A binder for this site on secondary thiamine-phosphate synthase enzyme, from an unclassified Limnothrix, faced a surface made largely of loops, where charged side chains and exposed backbone lay among small nonpolar patches. Polar groups give up water when they are covered, so a binder has to offer them new partners while fitting the greasy spots between them.

The target sequence was: MQIVHHTLKRNTDSGIEIYDLTPEIREKVAEFCHQTGAQNGQILVSSLHTTTALAVNEYEVRLLQDLKVWLKTLAPPMGSYRHNDLHLRDVPEDEPINAHSHLMAIALSNSQVIPLVNGGLGLGQWQSVLLFELDGPRSRSVSLQIWGV

The starting design, a helical minibinder, was: GLLDIIAELKAFAEEFAQLLARDASDEEVLAFIKRYLKYAKKNAPEIDNDDDPDGKEERKELKALIHEINGYQYIWNQRHMRRRFRREHGFGR

In silico complex, binder last:
């Protein structure tokens, strides 16, 4: 059994933005399988931030618009949240007002496990690995771990 | 007292609104936020004394003012993060 780790990086745009990580993940999986001969295993994708999220769903422009609207309904950015009581917290002056982003991240999840199947990424035809930026712009890191036989 | 804190928070809210309106520098806004947070932290025992039945309406107003100031800070956060991001990545595209 072989295992490899990569850090995927993105410079994200303002607000809520959704990125398709699938092509880069597929490239790293192909490289792993070529170098090791592995055919079956698992791919772990894990966000390293509290205001990002990971999901497997369709990468389609109108659905992405619906997702942004839905997230803002679920946790309105201008809502009243205790996490935003900066005067009660030991934080620097530039601590963002972003309680809504944390709540959105919890609702979506921070990691996904995808099968490695027959030397490839085990996704259905309409499935993409989506990175949700919930508090951009920022520099973000995502862990990618691949193991197989 | 609570009425003095209300007056001061109103002044902070007005100042933040003016800083946003004239698109003040990040340095000016950060210095303002530092002053505001220092004041609000100093007075937090009075502001956040939710068990005291005296001053209930005044504390409701104080919390509404803090929420207003947080809204201005959210607006500034969006501008500030965009400016920092552009500066770090340059304009040489």
């Amino acid at each position: 059994m072989q295992i490899v780790h990569h850090t995927l990086k993105r410079n994200t745009d303002s607000g809520i933005e959704i990125y398709d990580l699938t092509p880069e993940i597929r490239e790293k999986v192909a490289e792993f399988c070529h170098q090791t001969g592995a055919q079956n295993g698992q791919i772990l994708v894990s966000s390293l931030h509290t205001t990002t999220a990971l999901a497997v769903n369709e990468y389609e422009v109108r659905l992405l618009q619906d997702l942004k609207v839905w997230l803002k309904t679920l946790a309105p950015p201008m809502g009243s949240y205790r996490h935003n009581d900066l005067h009660l917290r030991d934080v620097p002056e530039d601590e963002p007002i972003n309680a809504h982003s944390h709540l959105m991240a919890i609702a979506l999840s921070n990691s996904q496990v995808i099968p490695l199947v027959n030397g490839g990424l085990g996704l259905g035809q309409w499935q993409s690995v989506l990175l949700f930026e919930l508090d951009g712009p920022r520099s973000r890191s995502v862990s990618l771990q691949i193991w197989g036989v | 007292g609570l009425l003095d804190i209300i007056a001061e928070l109103k002044a902070f809210a007005e100042e933040f609104a003016q800083l946003l309106a004239r698109d003040a520098s990040d340095e000016e806004v950060l210095a303002f936020i530092k002053r505001y947070l220092k004041y609000a932290k100093k007075n937090a025992p009075e502001i956040d004394n939710d068990d005291d039945p005296d001053g209930k309406e005044e504390r409701k107003e104080l919390k509404a003012l803090i929420h207003e100031i947080n809204g201005y800070q959210y607006i500034w956060n969006q501008r500030h993060m965009r400016r920092r991001f552009r500066r770090e990545h340059g304009f040489g595209r």

All structures and binding outcomes here came from computational prediction, with no laboratory measurement. Each variant was built on and compared with the working design, the best so far. Mutations were always in the binder.

The first variant put leucine in place of Ala40, which lay against target His87, and lysine in place of Arg84, which formed a salt bridge with target Asp94. Predicted affinity was lower. Leu40 still touched His87, but the salt bridge disappeared, as did neighbouring contacts from binder Lys41, Asp48 and Ile66. Crowding by leucine and the shorter reach of lysine could each have contributed.

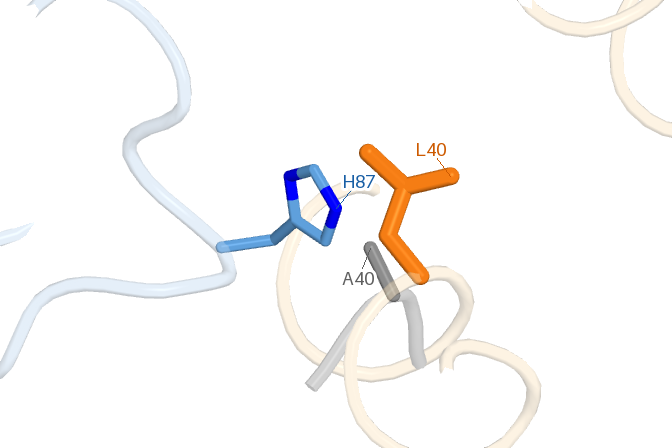
Leucine in place of Ala40 beside target His87, with the old side chain gray, the new one orange and target residues blue. Throughout, dashed lines are the polar contacts of just the one model drawn; the text goes by what most predictions agree on, which may be fewer bonds.

Next came alanine in place of Leu37, which packed against target Leu86 and His87, and arginine in place of Asn70, which hydrogen-bonded to the backbone of target Asn84 and touched Ile97. Predicted affinity was far lower, and the binder could not be placed reliably. Alanine may have left a hollow, while arginine may have been too long for its site.

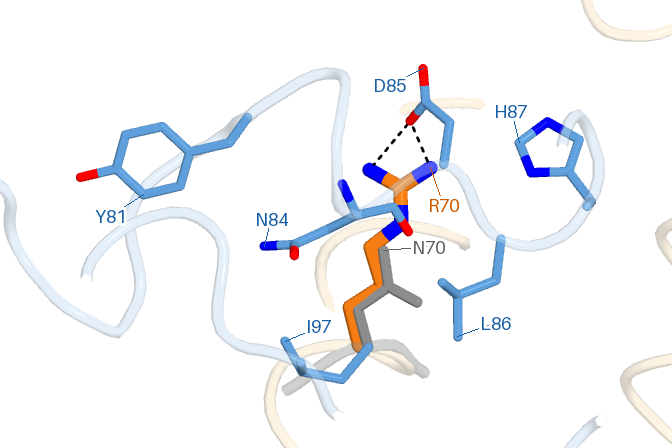
Arginine in place of Asn70, with target Asn84, Leu86, His87 and Ile97.

Arginine in place of Lys10, which had no lasting target contact, was paired with glutamate in place of Asp48, which hydrogen-bonded to target His87 and touched Leu88. Predicted affinity was about the same. Glu48 kept both interactions, suggesting room for a longer side chain, and Arg10 stayed out of the interface.

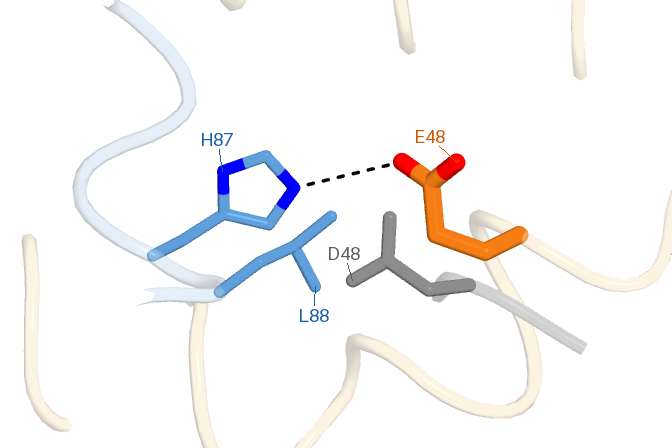
Glutamate in place of Asp48, with target His87 and Leu88.

Leucine in place of Ala40, beside target His87, returned with serine in place of Asn70, the partner of target Asn84 and Ile97. The result was lower predicted affinity. Ser70 only grazed those partners, probably being too short. Leu40 still met His87, but binder Lys41 and Asp48 again lost contacts, hinting that bulk at position 40 disturbed its neighbours.

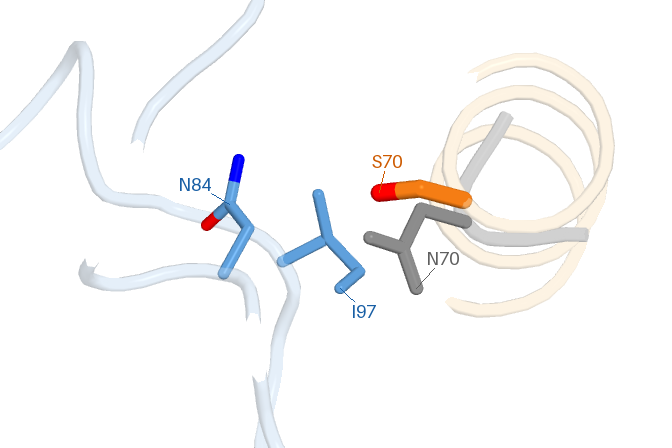
Serine in place of Asn70, with target Asn84 and Ile97.

Another variant carried glutamate in place of Tyr74, whose ring rested on target Pro77, Met78, Ile97 and His100, and phenylalanine in place of Arg84, the partner of target Asp94. Predicted affinity fell sharply, and no dependable binding arrangement emerged. Plausibly both were mismatches: a charge faced a largely nonpolar patch, and a nonpolar ring faced a charge.

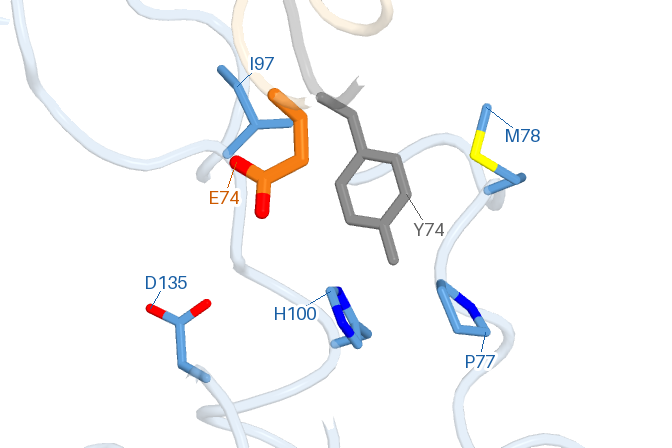
Glutamate in place of Tyr74, with target Pro77, Met78, Ile97 and His100.

Valine was then tried in place of both Leu37, which covered target Leu86 and His87, and Gln73, which bonded to the backbone of target Glu95 and touched Ile97. Predicted affinity was much lower, with the binder's position left uncertain. Valine is shorter than either residue and less suited to helices, so reach or helix stability may have suffered.

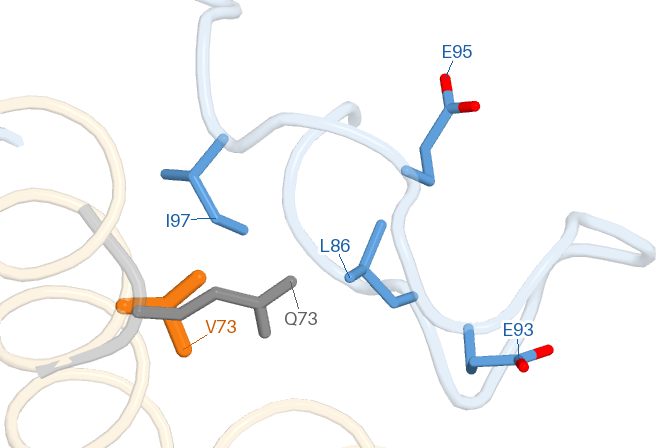
Valine in place of Gln73, with target Glu95 and Ile97.

Tyrosine in place of Asp48, beside target His87 and Leu88, came with lysine in place of His67, which bonded to the backbone of target Met78 and touched Ser80. This pair had lower predicted affinity. Tyr48 kept the old interactions and added packing on His87. Lys67 kept only Ser80, and binder Gln73 lost its backbone bond, making those missing hydrogen bonds the likelier cause.

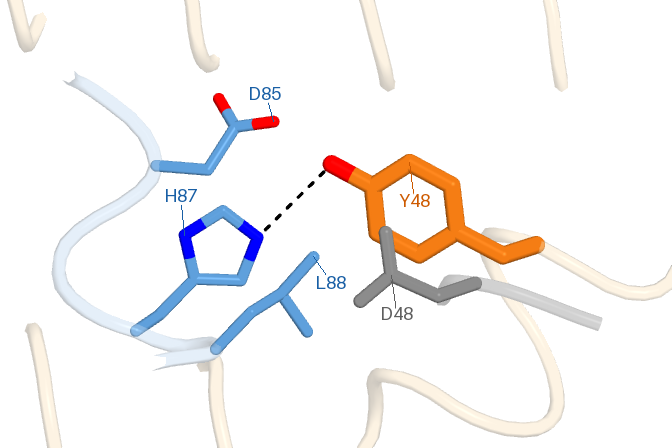
Tyrosine in place of Asp48, with target His87 and Leu88.

Isoleucine went in place of both Gly71, which skimmed target Met78, and Phe85, which packed against target Asn11 and Pro137. Predicted affinity hardly moved. Ile71 still only skimmed Met78, and Ile85 had no lasting partner. The binder shifted, its His67 reaching target Gly79 while its Asn77 left Pro96 and its Arg84 left Asp94. The contacts did not explain why these losses were tolerated.

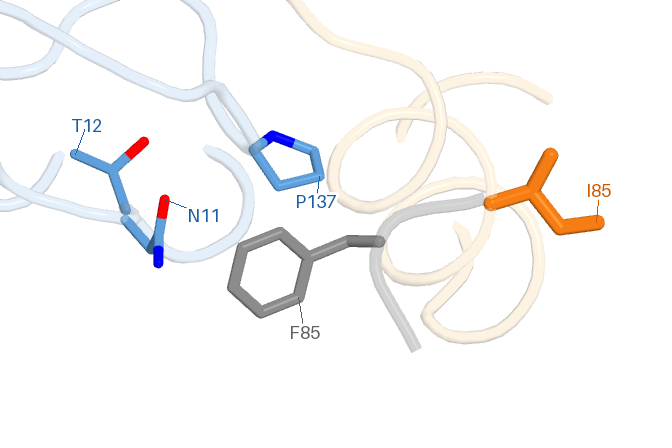
Isoleucine in place of Phe85, with target Asn11, Thr12 and Pro137.

The next mutations were tyrosine in place of Leu30, which lay against target Glu93 and Asp94, and glutamine in place of Ala40, beside target His87. A large drop in predicted affinity followed, and the modelled complex was unreliable. Both side chains grew, so either may have obstructed the approach of the binder's second helix.

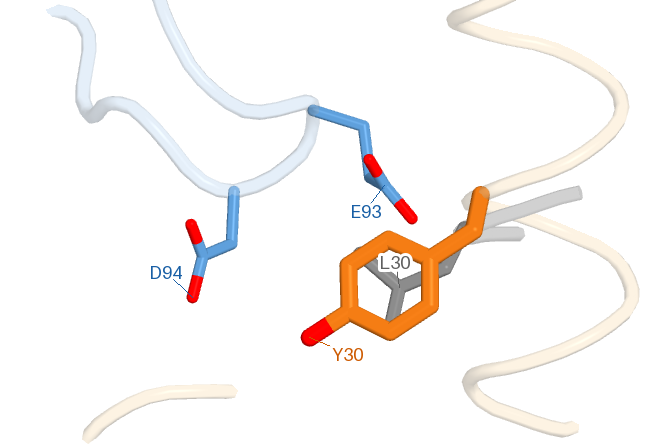
Tyrosine in place of Leu30, with target Glu93 and Asp94.

Arginine in place of Lys41, which touched target His87 and bonded to the backbone of Arg89, accompanied aspartate in place of Arg86, which had no steady partner. Predicted affinity was higher, and this became the working design. Arg41 kept His87 and bonded to the backbone of target Leu86, Arg89 and Val91, while Asp86 remained unengaged. Binder His67 and Arg82 gained packing, and Gln73 switched its backbone bond to target Glu93. Arginine's broad guanidinium group can serve several carbonyls at once, a likely explanation, although neither mutation was tested alone.

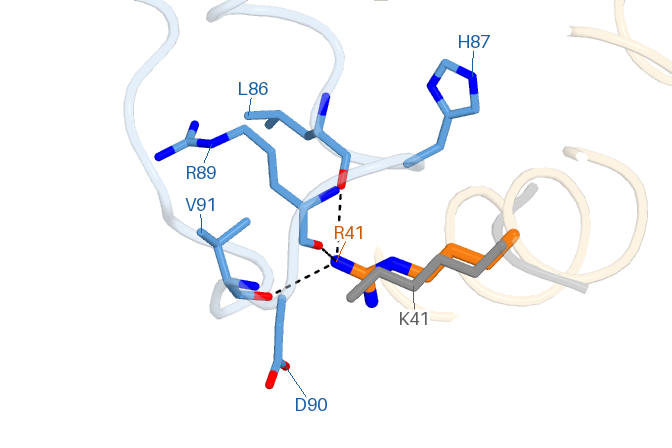
Arginine in place of Lys41, with target Leu86, His87, Arg89 and Val91.

On that design, valine in place of Gln73, now contacting target Glu93 and Ile97, joined tryptophan in place of Tyr74, on the patch around target Met78. Predicted affinity came out lower. Val73 kept Ile97 but could not form the hydrogen bond. Trp74 kept Met78 and Ile97 but lost Pro77 and His100, suggesting that the bigger ring fitted less well. Binder Arg84 also lost its salt bridge.

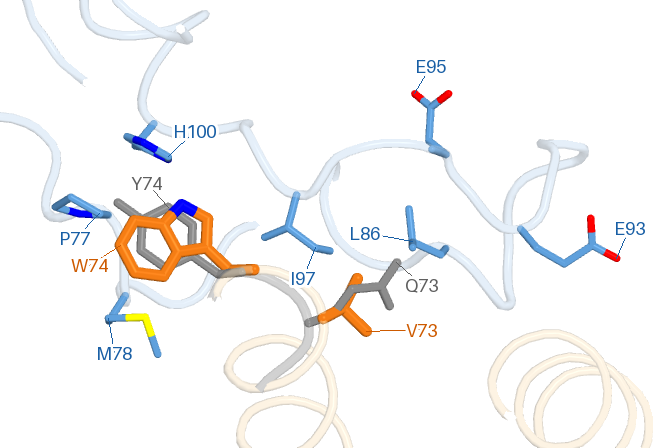
Valine in place of Gln73 and tryptophan in place of Tyr74, with target Pro77, Met78, Glu93, Ile97 and His100.

Lysine in place of Leu30, against target Glu93 and Asp94, was combined with histidine in place of Arg82, which now formed a salt bridge with target Asp13 and touched Pro137. Predicted affinity declined. Lys30 scarcely met the acids despite its opposite charge, and His82 only brushed Ser14 and Pro137. Binder Arg84 lost its salt bridge too, so weaker charge pairing and looser packing probably both mattered.

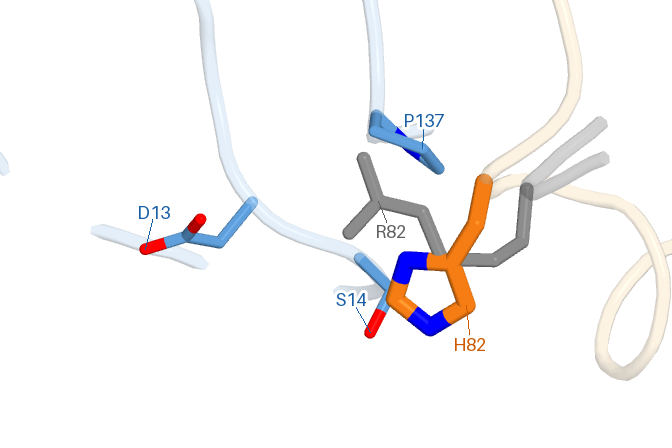
Histidine in place of Arg82, with target Asp13, Ser14 and Pro137.

Asparagine in place of Ala40, next to target His87, was tried with lysine in place of Tyr74, which covered target Pro77, Met78, Ile97 and His100. Predicted affinity was far lower, and no trustworthy placement was found. Charges of both signs at position 74 had now accompanied large losses, consistent with a need for the ring, though crowding at position 40 could also have contributed.

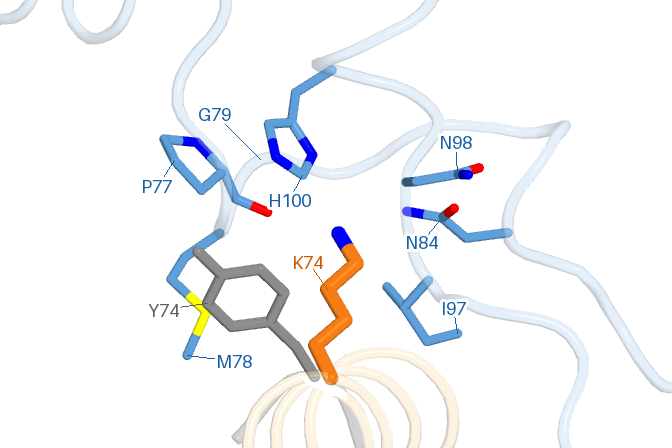
Lysine in place of Tyr74, overlaid on the working design's pose, with target Pro77, Met78, Ile97 and His100.

Alanine in place of Lys60, which had no steady target contact, came with tyrosine in place of His80, which grazed target Asp94. Predicted affinity rose, and both mutations entered the working design. Tyr80 packed against Asp94 and hydrogen-bonded to it, probably helped by its longer reach, although binder Gln73 lost its backbone bond. Ala60 made no lasting contact, but it may have helped by stabilising its helix.

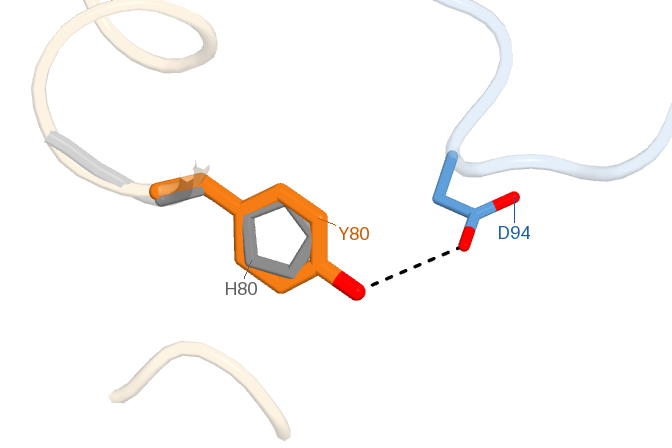
Tyrosine in place of His80, with target Asp94.

Lysine in place of Leu30, beside target Glu93 and Asp94, reappeared with arginine in place of Met81, which now rested on target Asp135. Predicted affinity was lower. Arg81 gained a salt bridge and a backbone bond with Asp135 and packed against target Pro137 and Arg138, while Lys30 kept only Glu93. Repulsion from Arg138, or the loss of leucine's packing, may have outweighed the new bonds.

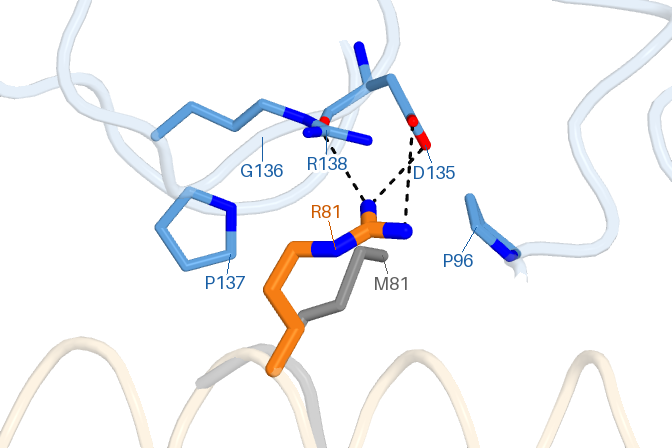
Arginine in place of Met81, with target Asp135, Pro137 and Arg138.

Lysine in place of Glu8, outside the interface, was paired with histidine in place of Asp48, the partner of target His87 and Leu88. Predicted affinity was essentially unchanged. Lys8 found no partner and His48 preserved both interactions, suggesting that the hydrogen bond did not require a negative charge.

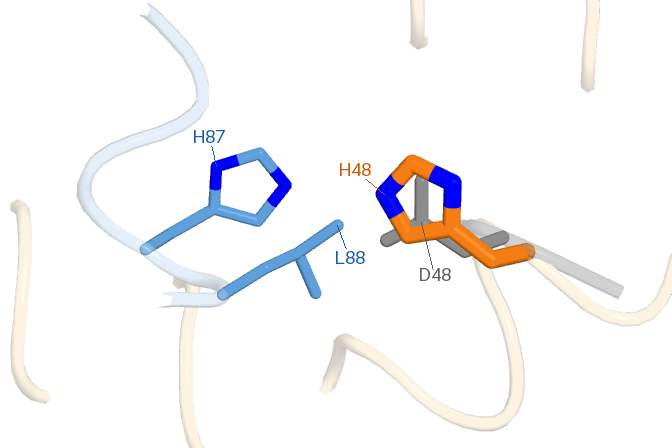
Histidine in place of Asp48, with target His87 and Leu88.

Histidine in place of Asp48, at that same target pair, was also combined with isoleucine in place of Leu65, which had no steady target contact. Again predicted affinity held level. His48 kept its hydrogen bond and packing, and Ile65 stayed unengaged, supporting the view that position 48 was permissive.

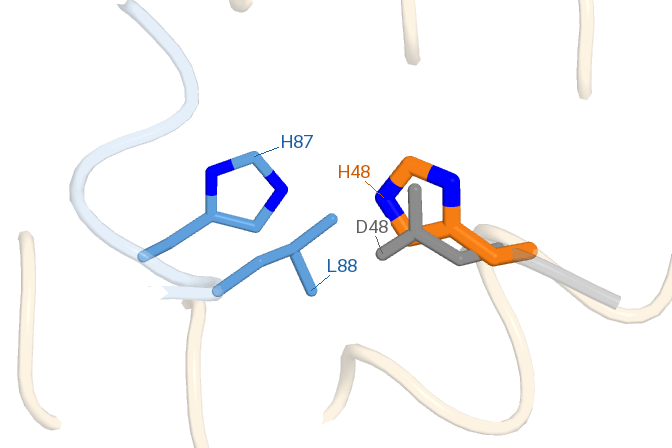
Histidine in place of Asp48, facing target His87 and Leu88.

The best design overall carried Arg41, Ala60, Tyr80 and Asp86. Its predicted affinity was far higher than the starting design's, and its interface was modelled with confidence.

Its sequence was: GLLDIIAELKAFAEEFAQLLARDASDEEVLAFIKRYLKYARKNAPEIDNDDDPDGKEERAELKALIHEINGYQYIWNQRYMRRRFDREHGFGR

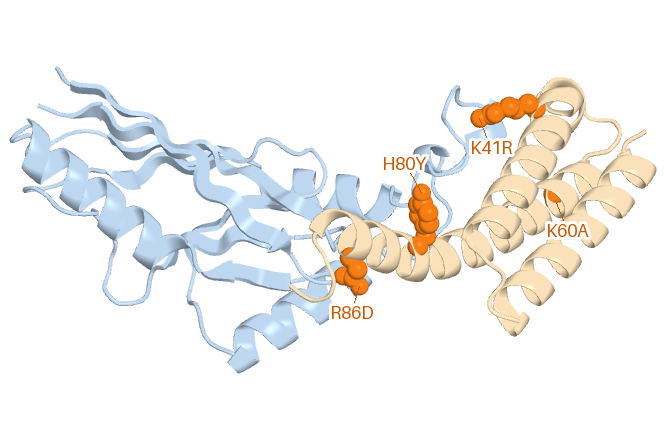
The final complex, with the target pale blue, the binder pale orange and side chains differing from the start as orange spheres.

Because mutations came in pairs, the lesson at any one position remained an inference. Around target Leu86 and His87, the predictions favored leucine at binder position 37, a small alanine at 40 and arginine at 41 to bond with the loop backbone. Position 48 needed no particular charge, with aspartate, glutamate and histidine all keeping the hydrogen bond. Along the third helix, they favored Tyr74 on the patch around target Met78 and Ile97, with His67 and Asn70 bonding to exposed backbone and glutamine retained at 73. Target Asp94 was best served by binder Leu30, Tyr80 and Arg84, and target Asp13 by binder Arg82. The predictions argued against enlarging position 40, shortening 37, putting a charge at 74, or adding positive charge at 30 or 81 simply because an acid lay nearby.